Designing a minibinder against a putative addiction module antidote protein

The target is a putative addiction module antidote protein from Pasteurellaceae, or possibly one domain of it.

Target sequence: MKFIEYDAAKYLTDEETIAFYLTDALENGSEAEFLLALKNVAKARGMTQLAKDSGVPRESLYKTLSGESKPRFETITKIVNALGVNLAFTPRSTSI

Starting binder, 68 residues: QSIIETLKGPARALQRILKFFMQKAEKIEKSGDSSSEEAKKDLEKIYKLIRSLRAEIKKIEEDIKKAQ

In silico complex, binder last:
Amino acid sequence: MKFIEYDAAKYLTDEETIAFYLTDALENGSEAEFLLALKNVAKARGMTQLAKDSGVPRESLYKTLSGESKPRFETITKIVNALGVNLAFTPRSTSI
Amino acid sequence: QSIIETLKGPARALQRILKFFMQKAEKIEKSGDSSSEEAKKDLEKIYKLIRSLRAEIKKIEEDIKKAQ
């Protein structure tokens, strides 16, 4: 049976797109959705190159991005910074 | 295990990317130089991506329906 392969990586080609994609997943998705978003961006860059740029060992990248281990915040920031984006906080919308 | 659950992740990922390009196109259209040749070329590229994303999302949604 043929399986249609859906690949988000081909759309994740620049830092502006990546920043929006990750921010939206963080703000509007679950923790699992955010980790999946990081994984998709990591695949677009290449896991070996991301390990080199982030200083996170390749095995640790796979474990963190699979969701099988609880990531250290330091690991997440290293990955995000190596992807060429920053973590930022925006005020929540008020219902008052 | 469900094929439906396997397909939902990719569908949401593509929908997030679609949201970005729709917002990017809107920003260019509202900019002060929206009629420039550079803006027109940028919008053409973005609309091609939007059409591709919508087609892929529709295919995933159809595959989900077939699996139900």
């Amino acid at each position: 049976m043929k399986f249609i392969e859906y690949d988000a990586a081909k759309y994740l080609t620049d830092e502006e797109t990546i920043a929006f994609y990750l921010t939206d997943a963080l703000e509007n998705g679950s923790e699992a959705e955010f980790l999946l978003a990081l994984k998709n961006v990591a695949k677009a860059r290449g896991m070996t190159q991301l390990a080199k740029d982030s200083g996170v060992p390749r095995e640790s990248l796979y474990k963190t991005l699979s969701g099988e281990s609880k990531p250290r915040f330091e690991t997440i920031t290293k990955i995000v910074n190596a992807l060429g984006v920053n973590l930022a906080f925006t005020p929540r919308s008020t219902s008052i | 295990q469900s094929i439906i659950e396997t397909l939902k992740g990719p569908a949401r990922a593509l929908q997030r990317i679609l949201k970005f390009f729709m917002q990017k196109a809107e920003k260019i259209e509202k900019s002060g130089d929206s009629s420039s040749e550079e803006a027109k070329k940028d919008l053409e590229k973005i609309y091609k991506l939007i059409r591709s994303l919508r087609a892929e999302i529709k295919k995933i949604e159809e595959d989900i329906k077939k699996a139900q």

The site includes the target's N-terminal loop, with I4 and Y6, and a helical surface bearing aromatic residues (Y11, F20, Y21) and charged ones (K10, E16, D24, E33). Binder helix 1 runs along this surface, while helix 2 meets target Y6, K10 and Y11. All structures and binding effects described here, however reasonable, are computed rather than measured. Each mutant is compared with the reference, the best design so far, and every replacement is in the binder.

1. L14F is predicted to strengthen binding. The leucine, in helix 1, rests against target A8 and Y11. Phenylalanine keeps these contacts and reaches target Y6 and D7, suggesting that the larger ring fills available space. Binder K59 also gains contact with target Y6. This mutant becomes the reference.

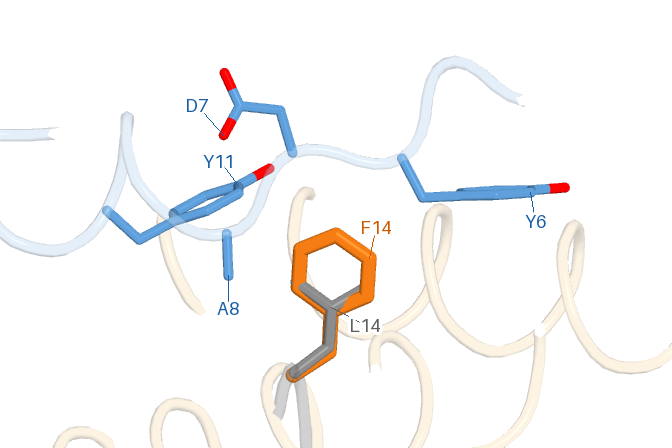
L14F beside target Y6, D7, A8 and Y11, with the old side chain gray, the new one orange and target residues blue. Throughout, dashed lines are the polar contacts of just the one model drawn; some don't hold up in repeat predictions, and the text doesn't count them.

2. F21Y/K24Q is predicted to be deleterious. In helix 1, the tyrosine adds a hydrogen bond to target T17, while the uncharged glutamine gives up a salt bridge to target E16. This mutant alone cannot separate their effects, and the reference stands.

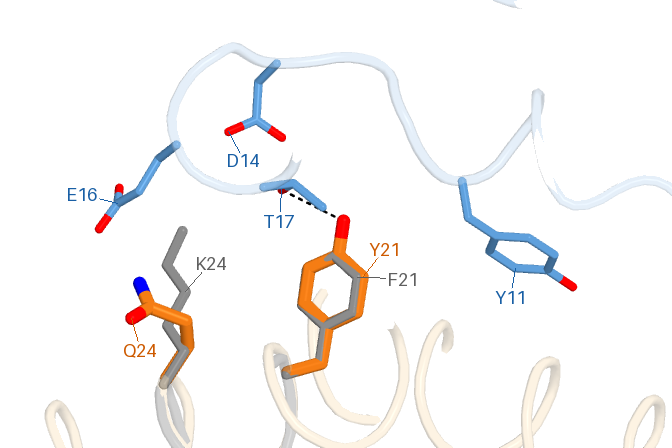
F21Y/K24Q near target Y11, D14, E16 and T17.

3. F21Y alone is predicted to weaken binding, so it is unfavorable even without K24Q and is dropped. Both rings touch target T17. The tyrosine's added hydrogen bond may not repay the cost of taking its hydroxyl out of water.

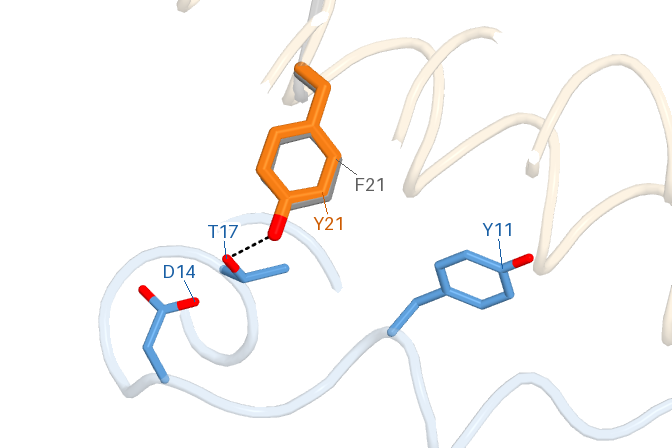
F21Y near target Y11, D14 and T17.

4. For L53A, the prediction is weaker binding. This helix 2 leucine lies against target Y11, which alanine scarcely reaches, and the hydrogen bond from binder E56 to that tyrosine also disappears. Leucine, which is retained, probably helps hold the ring in position.

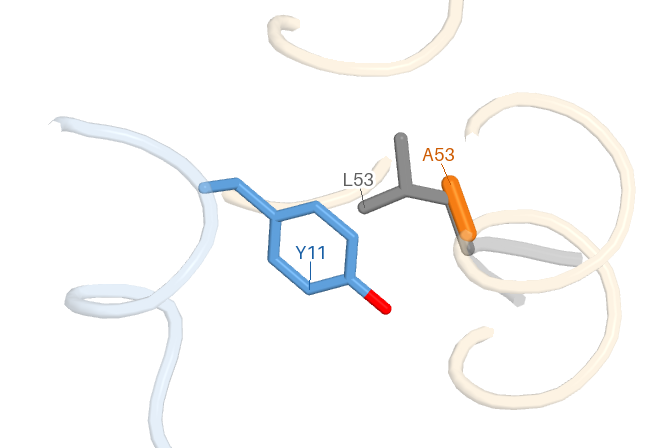
L53A beside target Y11.

5. E56K is predicted to be strongly deleterious. The helix 2 glutamate forms a salt bridge with target K10 and a hydrogen bond with target Y11. The mutant cannot be placed reliably on the target, so repulsion between the lysines is only a plausible explanation. Glutamate stays.

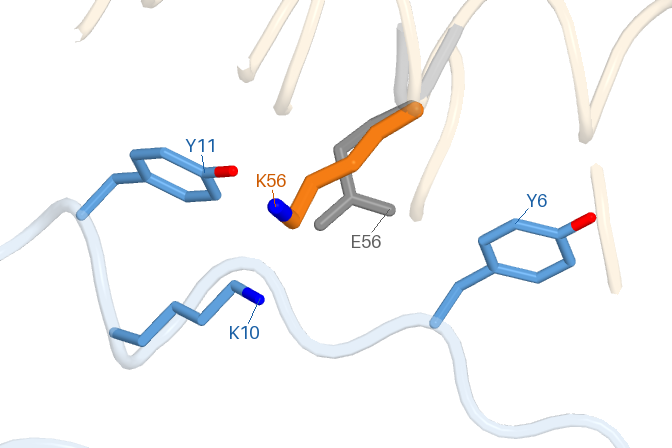
E56K laid onto the earlier design's pose, with target Y6, K10 and Y11.

6. K59F is predicted to be neutral. This helix 2 position keeps its packing and backbone hydrogen bond with target Y6, and the ring additionally touches target I4. The extra contact brings no evident gain, and the reference is unchanged.

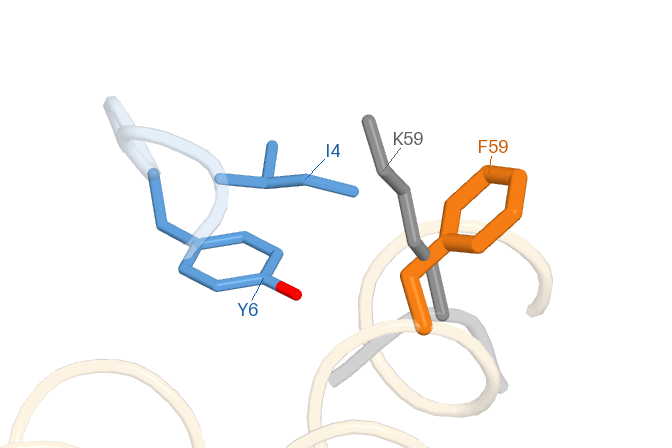
K59F beside target I4 and Y6.

7. K59L leaves predicted binding about the same and is not adopted. Like phenylalanine, leucine reaches target I4 and preserves the contacts with target Y6. The position seems tolerant, perhaps because a backbone hydrogen bond depends little on the side chain.

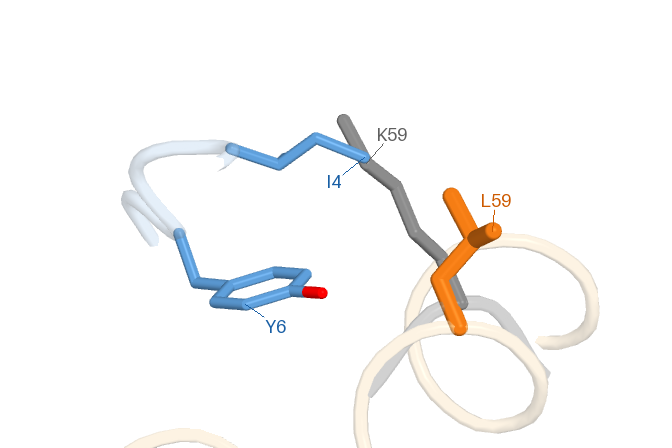
K59L beside target I4 and Y6.

8. F20T/D63E is predicted to weaken binding greatly. In helix 1, the phenylalanine covers target E16, T17 and F20; the smaller threonine loses target E16, as does binder K24. In helix 2, glutamate forfeits the aspartate's hydrogen bond to target Y6. Either replacement could be responsible, and neither is kept.

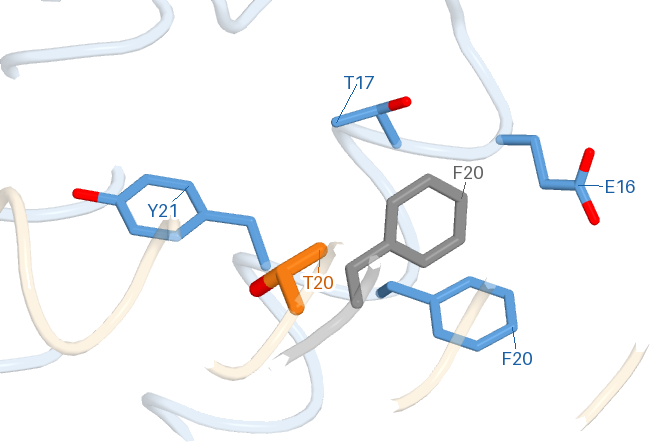
F20T among target E16, T17, F20 and Y21.

9. L7P/F20Y has a deleterious predicted effect and is set aside. Proline loses the leucine's contacts with target I4 and Y6 and may disturb helix 1. Tyrosine preserves the ring's packing and hydrogen-bonds to target E16, but binder K24 loses its salt bridge there. The separate contributions are unresolved.

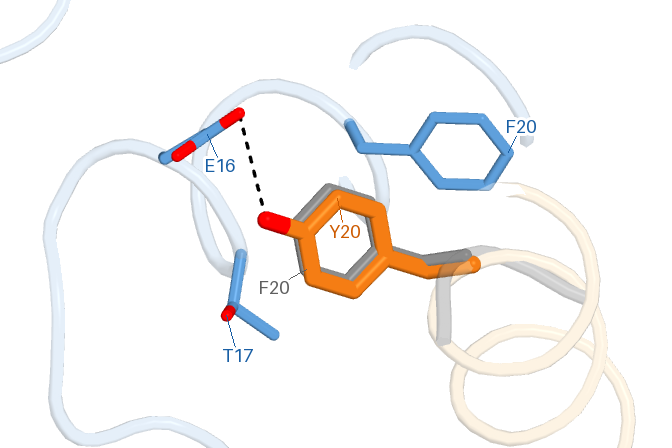
F20Y beside target E16, T17 and F20.

10. With S52I/E56Y, binding is predicted to be much weaker. Both original helix 2 residues hydrogen-bond to target Y11, and neither replacement does. The salt bridge to target K10 also goes. Added bulk apparently cannot substitute for this polar arrangement, although neither replacement is isolated. The reference stands.

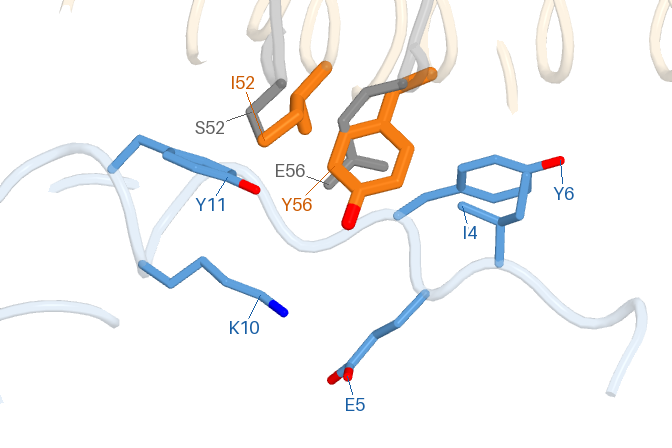
S52I/E56Y near target Y6, K10 and Y11.

11. L7T is predicted to weaken binding. Threonine makes no lasting contact where leucine touches target I4 and Y6, and binder K59 also loses its hold on that tyrosine. The target's loop seems to prefer a longer nonpolar partner, and leucine remains.

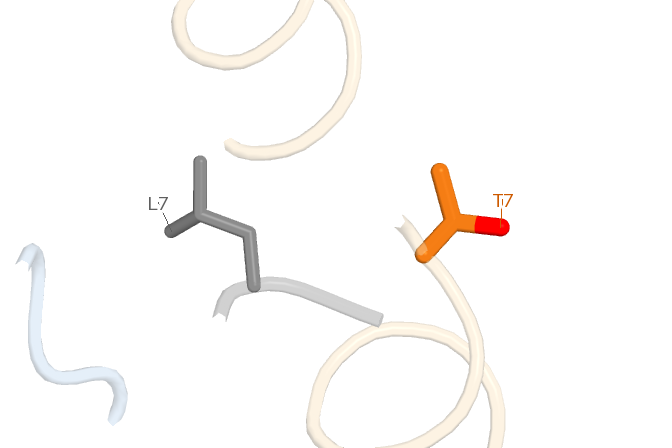
L7T, with the old binder laid onto the new pose and no target residue close enough to draw.

12. R16F is predicted to be severely deleterious. The helix 1 arginine lies along target Y21, D24 and A25 and forms salt bridges with target D24 and E33. No dependable bound arrangement emerges for the mutant, leaving open whether the lost charge or the rigid ring is at fault. Arginine is retained.

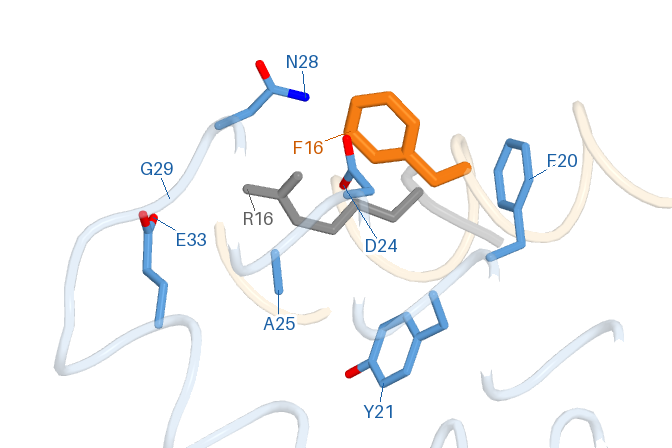
R16F near target Y21, D24, A25 and E33.

13. K19H/L49V lowers predicted binding strength and is discarded. In helix 1, histidine still touches target F20 but lacks the lysine's salt bridge to target D24. In helix 2, the shorter valine still touches target Y11. The lost charge pair may matter, but the effects cannot be separated.

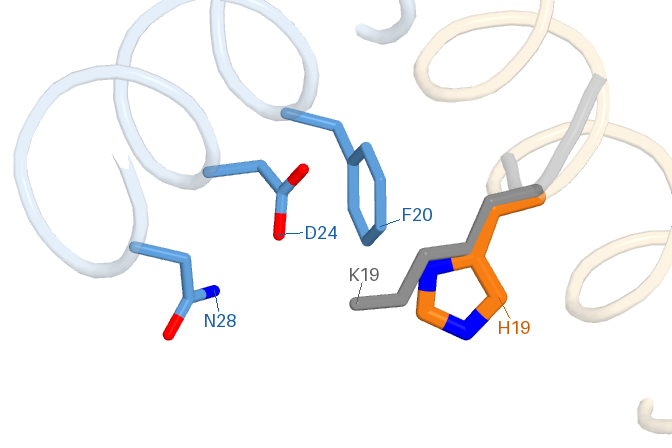
K19H near target F20, D24 and N28.

14. P10D is predicted to be beneficial. Both residues touch target Y6, and binder I17 gains contact with target A8. These small differences do not clearly explain the result, though removing proline may let helix 1 sit more regularly. The reference now carries L14F/P10D.

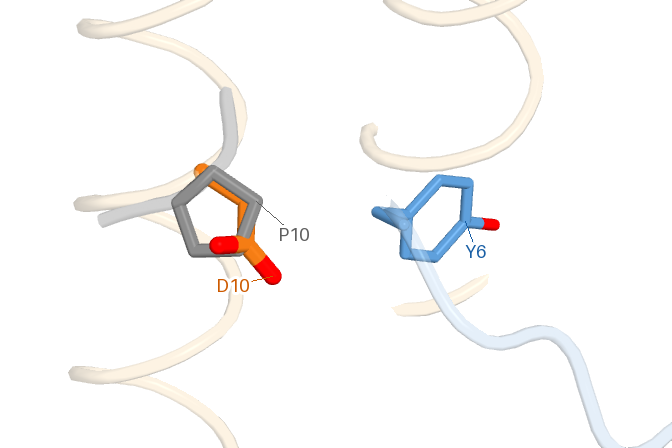
P10D beside target Y6.

15. K24Q alone is predicted to be neutral and is not carried forward. Glutamine only grazes target E16, where lysine forms a salt bridge. That bridge appears dispensable, as charge pairs exposed to water often are.

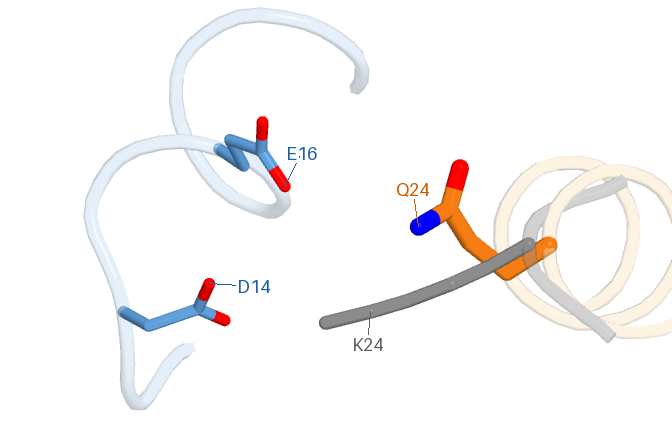
K24Q near target D14 and E16.

16. R16I makes little difference to predicted binding. Isoleucine loses the arginine's salt bridges but keeps its packing and adds target F20, while binder R12 picks up target D24, possibly compensating. Although the reference has changed since R16F, this suggests that shape mattered more than charge in that mutant. Arginine stays.

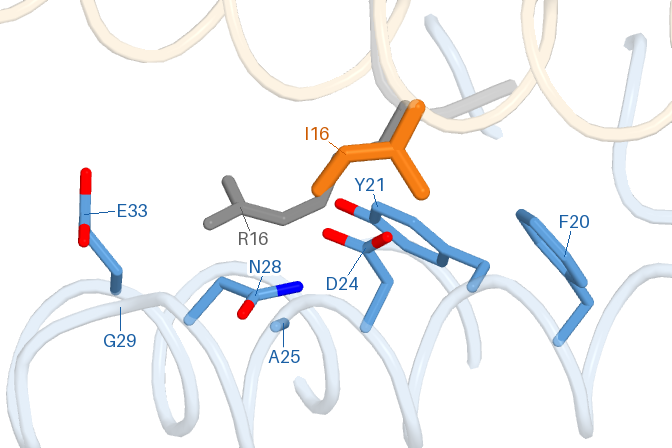
R16I near target F20, Y21, D24, A25 and E33.

17. K59L/I60V is predicted to strengthen binding. In helix 2, leucine adds contact with target I4, position 60 gains a backbone hydrogen bond to target Y6, and binder D63 bonds to the backbone of target I4. The smaller valine may let the loop settle closer. K59L was neutral in an earlier reference, but I60V is untested alone, so the gain belongs to the pair. Both enter the reference.

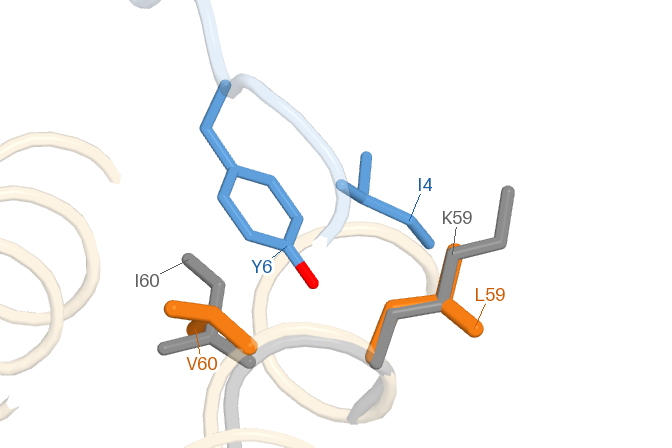
K59L/I60V beside target I4 and Y6.

18. L49F is predicted to be deleterious and is not kept. Both side chains rest against target Y11, so the contacts do not explain the difference. The larger ring may crowd its neighbors.

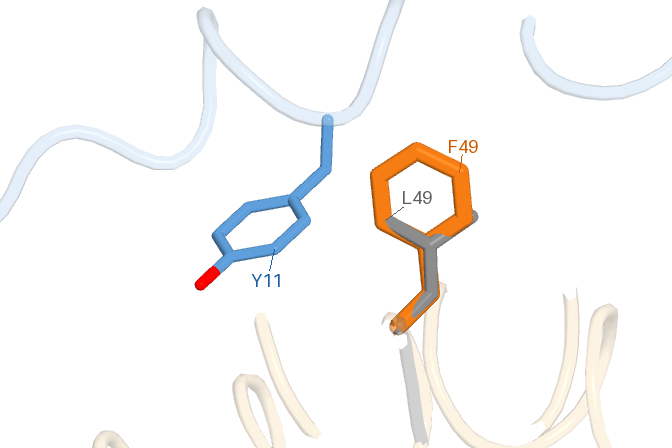
L49F beside target Y11.

The best design overall carries P10D/L14F/K59L/I60V. It is predicted to bind far better than the starting design, and its interface is modelled with confidence.

Final sequence: QSIIETLKGDARAFQRILKFFMQKAEKIEKSGDSSSEEAKKDLEKIYKLIRSLRAEIKLVEEDIKKAQ

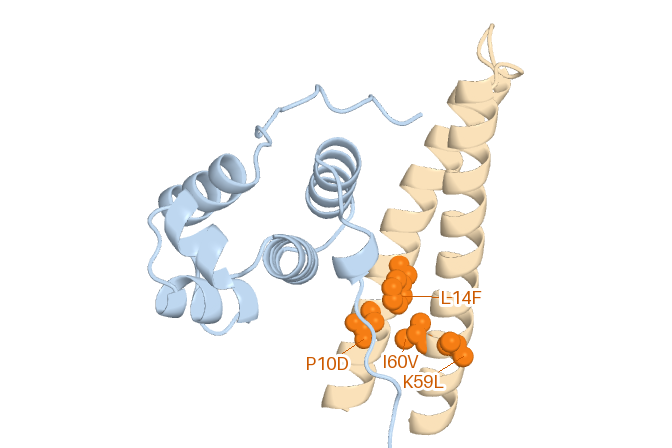
The final complex, with the target pale blue, the binder pale orange and the side chains of P10D/L14F/K59L/I60V as orange spheres.

The predictions favor a binder that surrounds target Y11 with both nonpolar and polar partners: phenylalanine at binder position 14, leucines at 49 and 53, serine at 52, and glutamate at 56, which also pairs with target K10. Along the target's N-terminal loop, they favor binder L7, aspartate over proline at 10, and L59 together with V60. Binder F20 is worth keeping against the target helix, although it is changed only alongside other residues.

Binder position 16 accepts arginine or isoleucine, and position 24 lysine or glutamine, so not every salt bridge appears necessary. The predictions disfavor charge reversal at 56, phenylalanine at 16 or 49, tyrosine at 21, and smaller side chains at 7 or 53.